Student: A phenylalanine sits among methionines, leucines and charged side chains at this site on the target, a Roadblock/LC7 family protein from Nitrososphaerota. The binder is a 64-residue minibinder.

The target sequence: MSKLIFEKTPNWESASKLILSFPGIRFIGVISNLGNLVVGDYKKGIVPIAKMDEYKICMEHALELFMKKDLDDSLGPLDYIVSKRKKLKIITIPTNANIVLISAESTMAIEPIIDEIIRSLKDMP

The starting binder: SDEEKLQEMKDEIRDVFYQMQDLPESGDDSDEARERWQELEDEAEQGMLDYDDYREEVKRRRQQ

Predicted starting complex, target first:
């Protein structure tokens, strides 16, 4: 998916703004199925994590999502994955052709807002 | 079996992803490393397409 197509999609602008407005959210990005970051934004004031860690997170989470497809026929499509570490929480949400990756403070409770987040992403490629 | 073939395809994709992950950690920034990266990326993408195609073929066969 080319970056130009995403930048011209009104849904990315509105979705990223909404999601970054939630307290505790640090970053939202769209990654390809190969883990390449297509577009992404940090919330204003957040210091980005190390680039090599960001790279590893993107690749590991893209791979994990792909590896879980075997159960789609029996259990239905996967809605999202949450990984919680001492220092960071990562939420991974499949879209039609890509993956949305969200990072949050480890202590943030994502469950109260996850359905709203997913609804805001429904038209993403 | 279908399941064994699907698992073999996943194992191959995983191996490619691990090789892609290791390249940047090596610090090798040569033209040869960049070419190897592209080859791995192409291999991973093709493997994922082949896996999806085969998975759909199995699904269609079992619905008959």
């Amino acid at each position: 998916m080319s970056k130009l197509i995403f930048e011209k999609t009104p849904n990315w602008e509105s979705a990223s703004k909404l999601i970054l407005s939630f307290p505790g959210i640090r970053f939202i990005g769209v990654i390809s199925n190969l883990g390449n970051l297509v577009v992404g934004d940090y919330k204003k004031g957040i210091v980005p994590i190390a680039k090599m860690d960001e790279y590893k997170i993107c690749m590991e989470h893209a791979l994990e999502l792909f590896m879980k497809k075997d159960l789609d026929d029996s259990l239905g499509p996967l809605d999202y994955i949450v990984s919680k570490r001492k220092k960071l929480k990562i939420i991974t949400i499949p879209t039609n052709a890509n993956i949305v990756l969200i990072s949050a403070e480890s202590t943030m409770a994502i469950e109260p807002i996850i359905d709203e987040i997913i609804r805001s992403l429904k038209d993403m490629p | 079996s279908d399941e064994e073939k699907l698992q073999e395809m996943k194992d191959e994709i995983r191996d490619v992803f691990y090789q892609m992950q290791d390249l940047p950690e090596s610090g090798d920034d040569s033209d040869e490393a960049r070419e190897r990266w592209q080859e791995l990326e192409d291999e991973a993408e093709q493997g994922m397409l082949d896996y999806d195609d085969y998975r759909e073929e199995v699904k269609r066969r079992r619905q008959q």

How do they meet?

Tutor: That residue is the target's Phe66, and two binder helices lie across it and its neighbors. Every structure and binding outcome here is a computed prediction, with no laboratory measurement behind it.

Student: With the start as the running best, what's the likely effect of Ile13Asn?

Tutor: A predicted loss in binding. Ile13, on the binder's first helix, rests against the target's Phe66 and Met67, while asparagine reaches only Phe66. Binder Lys10 and Tyr18 pick up contacts, but a polar amide probably suits this oily patch poorly. Isoleucine stays.

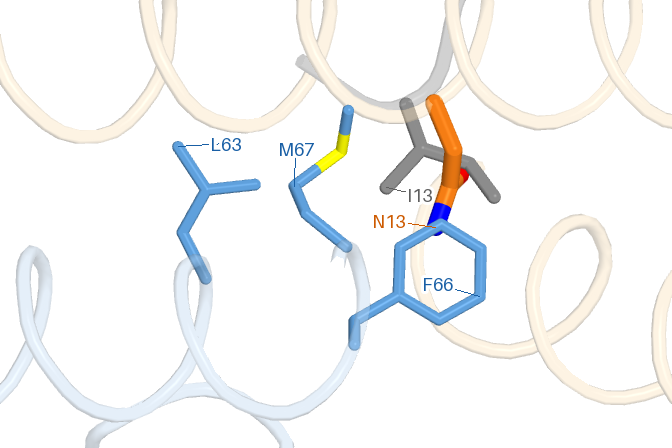
Ile13Asn, with the old side chain gray, the new one orange, and target Leu63, Phe66 and Met67 blue. Only one of the repeated predictions is pictured each time, with dashes for its possible hydrogen bonds; a bond that most other predictions lack is treated as absent in the text.

Student: What's the binding verdict on Tyr51Lys + Arg55Trp?

Tutor: Unfavorable: much weaker predicted binding. On the second helix, Tyr51 touches target Phe66 and hydrogen-bonds to Asp70, while Arg55 bonds to the target's Lys69 backbone and pairs with Asp73. The candidate cannot be placed reliably, so its contacts are unknown and neither replacement can take the blame alone.

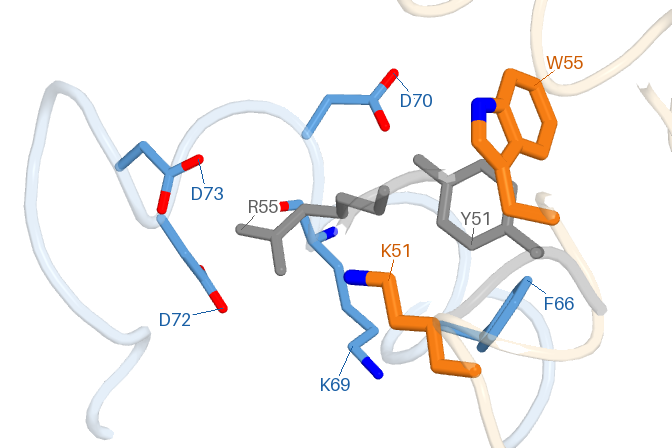
Tyr51Lys + Arg55Trp laid onto the earlier pose, near target Phe66, Lys69, Asp70 and Asp73.

Student: Is it correct to say that Lys10Leu + Gln21Lys outperforms the running best?

Tutor: No, it is predicted to underperform. Leu10 lies against target Phe66 and Met67 but gives up lysine's salt bridge to Asp70. Lys21 turns a hydrogen bond with target Glu60 into a salt bridge, while binder Ile13 and Arg14 lose touch with target Met67. The new charge pair may not repay those losses.

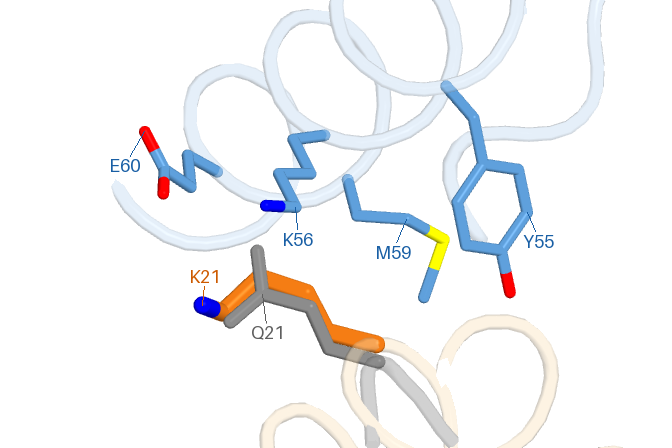
Gln21Lys beside target Tyr55, Lys56, Met59 and Glu60.

Student: Relative to the running best, is Leu49Ile a tighter or a looser binder?

Tutor: Neither; the modelled affinity is about the same. Neither side chain makes lasting contact with the target from this second-helix position, which may be why the shape matters little. Leucine stays.

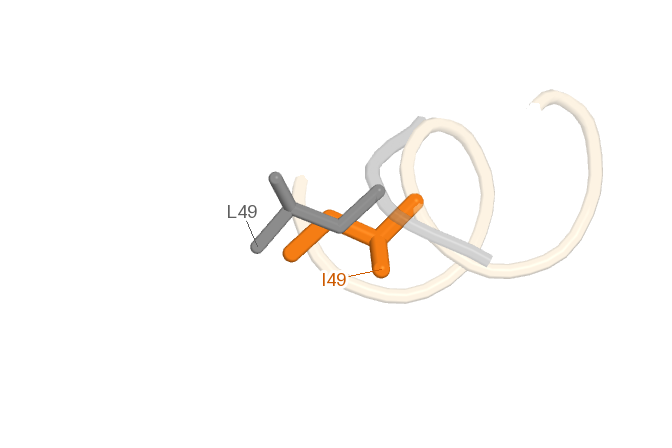
Leu49Ile, with no target residue close enough to draw.

Student: What's the likely effect of Glu25Thr + Glu45Leu?

Tutor: No real change is expected. Thr25 loses glutamate's salt bridge to target Lys56 and only grazes Met52. Leu45 just brushes target Leu34, where glutamate sits snugly. These contacts seem dispensable in this combination, but the candidate is not kept.

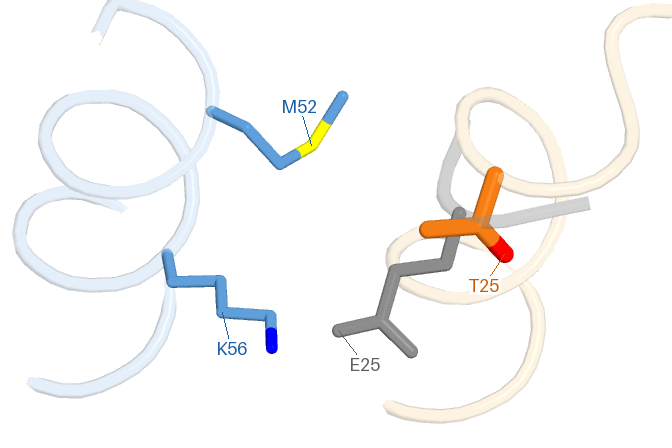
Glu25Thr beside target Met52 and Lys56.

Student: What's the verdict on Ile13Val?

Tutor: Favorable: stronger predicted binding, making this the running best. Valine keeps target Phe66 and lets go of Met67, while binder Lys10 gains contact with Phe66 and a hydrogen bond to the Met67 backbone. Asparagine produces those same shifts, so valine's advantage plausibly comes from being nonpolar as well as small.

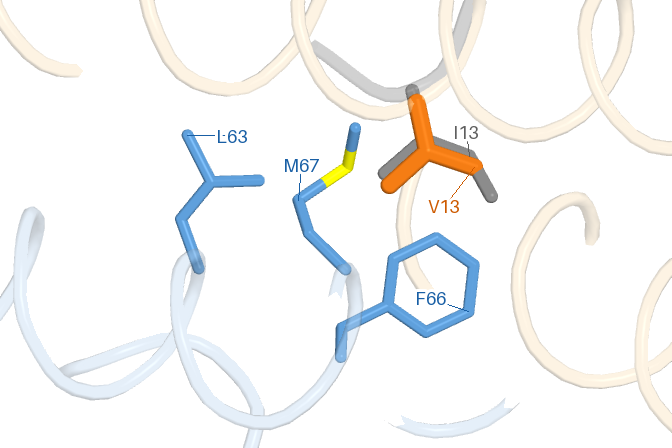
Ile13Val beside target Leu63, Phe66 and Met67.

Student: Does Phe17Leu + Lys59Glu outperform the running best?

Tutor: No, it is predicted to fall far short. The binder's Phe17 ring spans target Leu34, Met59, Ala62 and Leu63, whereas leucine reaches only Met59 and Leu63. On the second helix, Glu59 puts a negative charge beside target Asp73, where lysine forms a salt bridge. Lost packing and repulsion could both contribute.

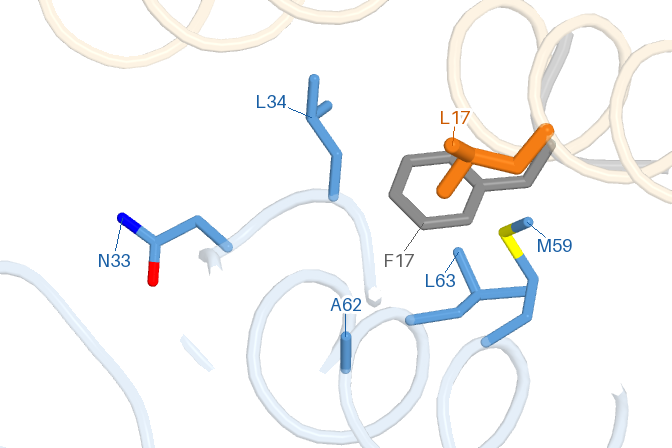
Phe17Leu beside target Leu34, Met59, Ala62 and Leu63.

Student: Is Lys59His tighter or looser?

Tutor: Neither; the expected affinity matches the running best. Histidine still leans on target Asp73 but forms no salt bridge, which suggests that this charge pair is optional. Lysine remains.

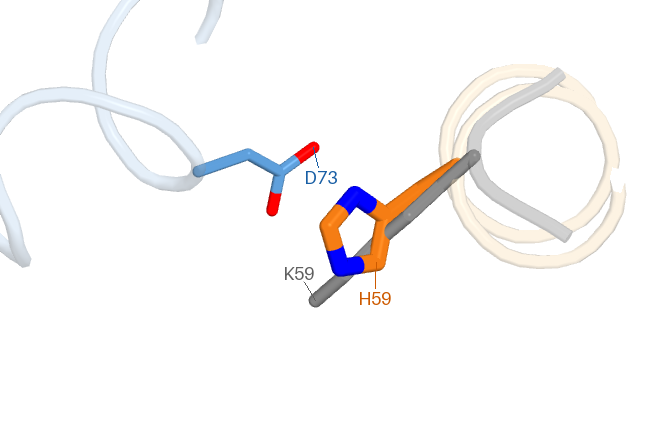
Lys59His beside target Asp73.

Student: What is Pro24Lys likely to do?

Tutor: It brings a predicted gain in binding, and it is carried forward. Proline touches target Tyr55, and lysine reaches both Tyr55 and Met52, although the backbone of binder Met20 loses its hydrogen bond to that tyrosine. The longer reach may help, as may removing a proline from the first helix.

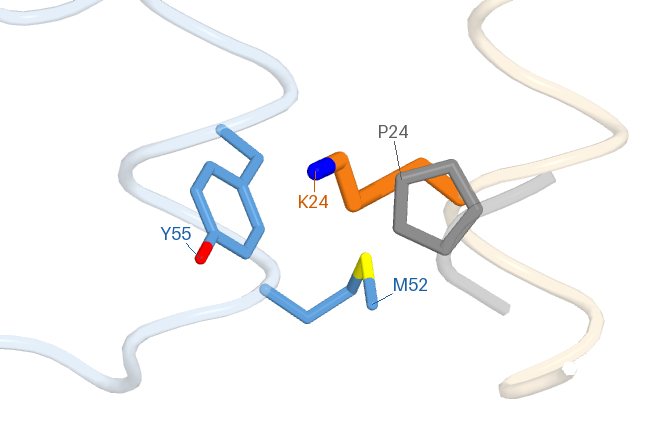
Pro24Lys beside target Met52 and Tyr55.

Student: What's the binding verdict on Glu25Asp + Met48Ala?

Tutor: Unfavorable: far weaker computed binding. Asp25 preserves the salt bridge to target Lys56, though it no longer nestles against it. Binder Met48 stretches across target Asn33, Leu34 and Phe66, and alanine retains only Phe66. Losing that link between the target's loop and helix is a plausible cause, but the replacements are not tried separately.

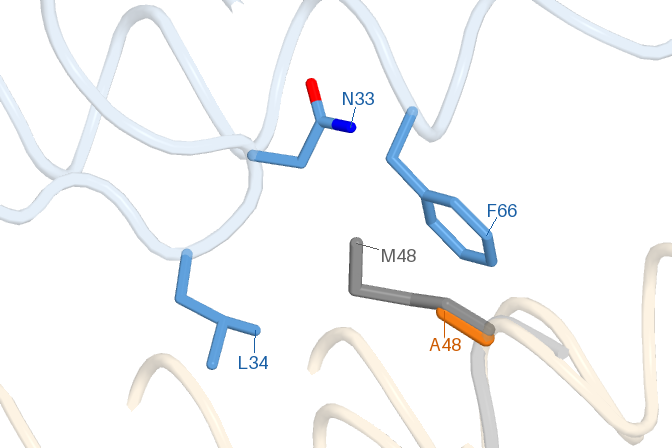
Met48Ala beside target Asn33, Leu34 and Phe66.

Student: Is it correct that Phe17Tyr outperforms the running best?

Tutor: No, its predicted binding is weaker. Tyrosine keeps target Leu34 and Leu63, adds Met59 and hydrogen-bonds to the Asn33 backbone, so the contacts don't explain the loss. Perhaps taking the hydroxyl out of water costs more than its new bond returns.

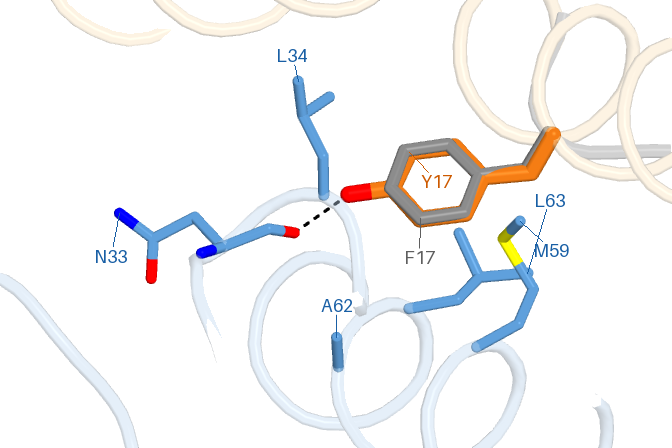
Phe17Tyr beside target Asn33, Leu34, Met59 and Leu63.

Student: Is Gln21Met + Trp37Met tighter or looser than the running best?

Tutor: Tighter, by prediction, and both replacements are kept. At this stage Gln21 contacts only target Met59, while methionine lies along Tyr55, Met59 and Glu60. Binder position 37 goes from skimming target Asn36 to skimming Tyr55. A flexible nonpolar chain at 21 is an appealing explanation, though the gain belongs to the pair.

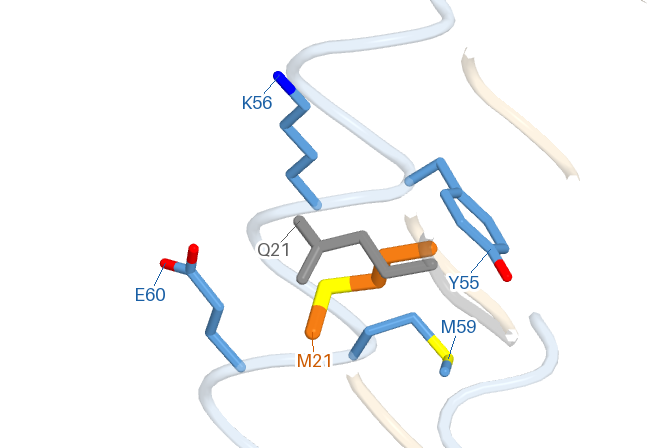
Gln21Met beside target Tyr55, Lys56, Met59 and Glu60.

Student: What's the likely effect of Glu25Trp?

Tutor: A loss in binding is predicted. Tryptophan trades the salt bridge to target Lys56 for packing against Met52 and Lys56. Meanwhile binder Met21 loses target Tyr55, and binder Lys24 loses target Met52. Since the earlier Thr25 candidate tolerates losing the bridge, crowding of these neighbors seems the better explanation.

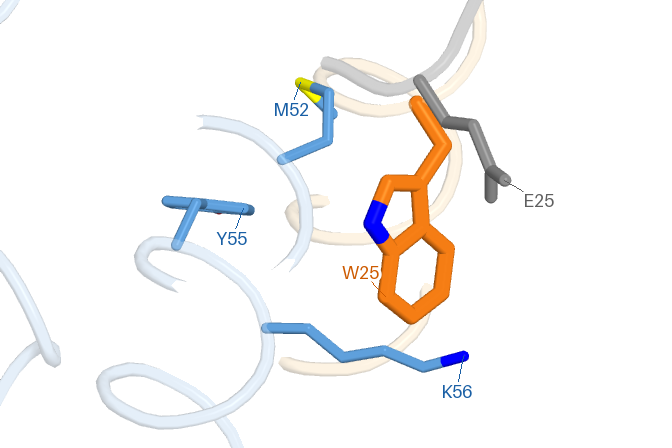
Glu25Trp beside target Met52, Tyr55 and Lys56.

Student: And the verdict on Val13Trp?

Tutor: Unfavorable: modelled binding is much weaker. Valine touches only target Phe66, and tryptophan adds Leu63 and Met67. But the binder's Lys10, Arg14 and Met21 lose the target's Phe66, Leu63 and Tyr55, respectively. The large ring probably disturbs how the first helix sits.

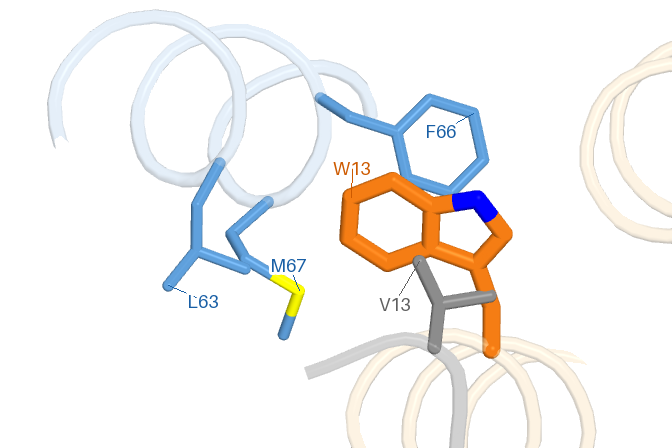
Val13Trp beside target Leu63, Phe66 and Met67.

Student: Does Lys24Glu outperform the running best?

Tutor: No, the prediction puts them on par, so lysine stays. Glutamate keeps target Tyr55 and loses Met52, while binder Met20 regains its backbone hydrogen bond to that tyrosine. With opposite charges doing about equally well, the earlier gain here may owe more to removing proline than to lysine's charge or reach.

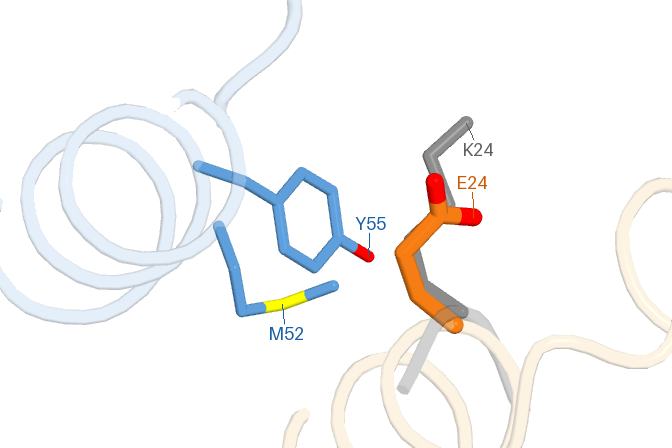
Lys24Glu beside target Met52 and Tyr55.

Student: Is Phe17Ser + Arg55Pro a tighter or a looser binder?

Tutor: Looser, as computed. Serine retains target Leu63 but not Leu34 or Met59. Proline gives up arginine's contacts with target Lys69, including the backbone hydrogen bond, and binder Lys59 loses its bridge to target Asp73. A bared hydrophobic patch and a distorted second helix are both possible causes.

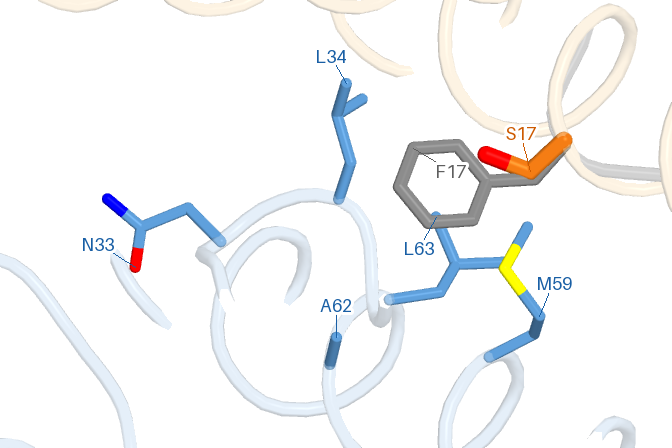
Phe17Ser beside target Leu34, Met59 and Leu63.

Student: What effect is likely from Tyr51His?

Tutor: No real change is predicted, and tyrosine is retained. Both rings rest on target Phe66, and histidine adds a hydrogen bond to Asp70. Either ring seems adequate, with the extra bond perhaps offset by competition from water.

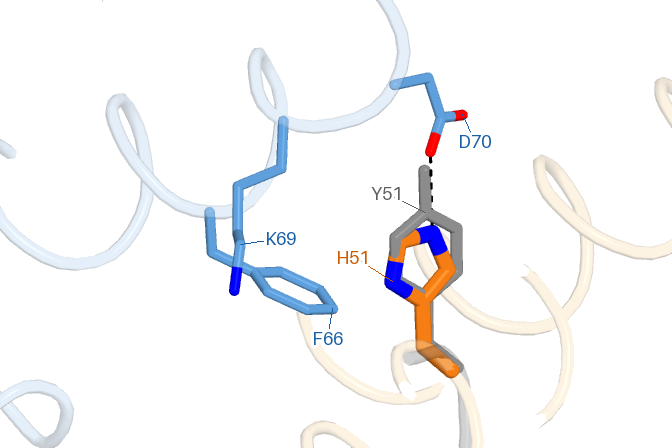
Tyr51His beside target Phe66, Lys69 and Asp70.

Student: What's the binding verdict on Val13Asp?

Tutor: Unfavorable: weaker binding is expected. Aspartate touches target Phe66 just as valine does, so the contacts alone give no reason. Holding a charge against that nonpolar ring is probably costly, in keeping with the asparagine result.

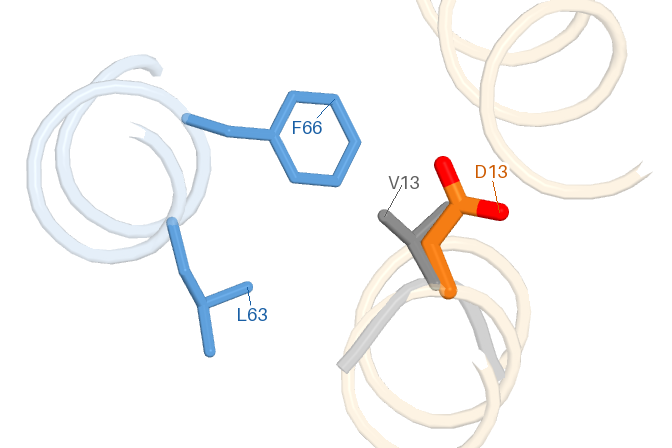
Val13Asp beside target Leu63 and Phe66.

Student: Which candidate is best overall?

Tutor: The one carrying Ile13Val + Gln21Met + Pro24Lys + Trp37Met, which is predicted to bind far better than the start, with a confidently modelled interface.

Its sequence: SDEEKLQEMKDEVRDVFYQMMDLKESGDDSDEARERMQELEDEAEQGMLDYDDYREEVKRRRQQ

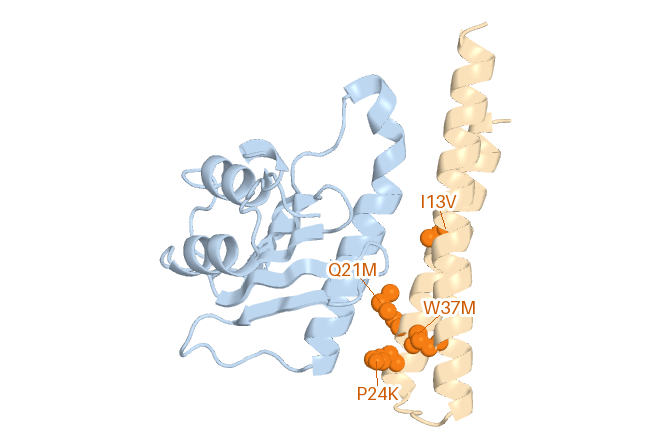
The final complex, with the target pale blue, the binder pale orange, and side chains that differ from the start as orange spheres.

Student: So what does this target want from a binder?

Tutor: The predictions favor a nonpolar center with closely fitted side chains. On the binder's first helix, that means a small valine at 13 against target Phe66, and phenylalanine at 17 across target Leu34, Met59 and Leu63. Methionine at 21 covers target Tyr55 and Met59, and on the second helix methionine at 48 links target Leu34 and Phe66, though the evidence for both comes from paired replacements. Position 51 accepts either tyrosine or histidine, and 24 does well with lysine or glutamate in place of proline.

Around that center, the favored design pairs binder Lys10, Glu25, Asp52 and Lys59 with target Asp70, Lys56, Lys69 and Asp73, respectively, although the bridges from 25 and 59 appear optional. Binder Arg55 holds the target's Lys69 backbone, and both paired candidates that replace it fare worse.

The predictions disfavor polar or charged side chains at 13, tryptophan at 13 or 25, and tyrosine at 17. Less certainly, they also disfavor shrinking 17 or 48 and placing an acid at 59 beside target Asp73.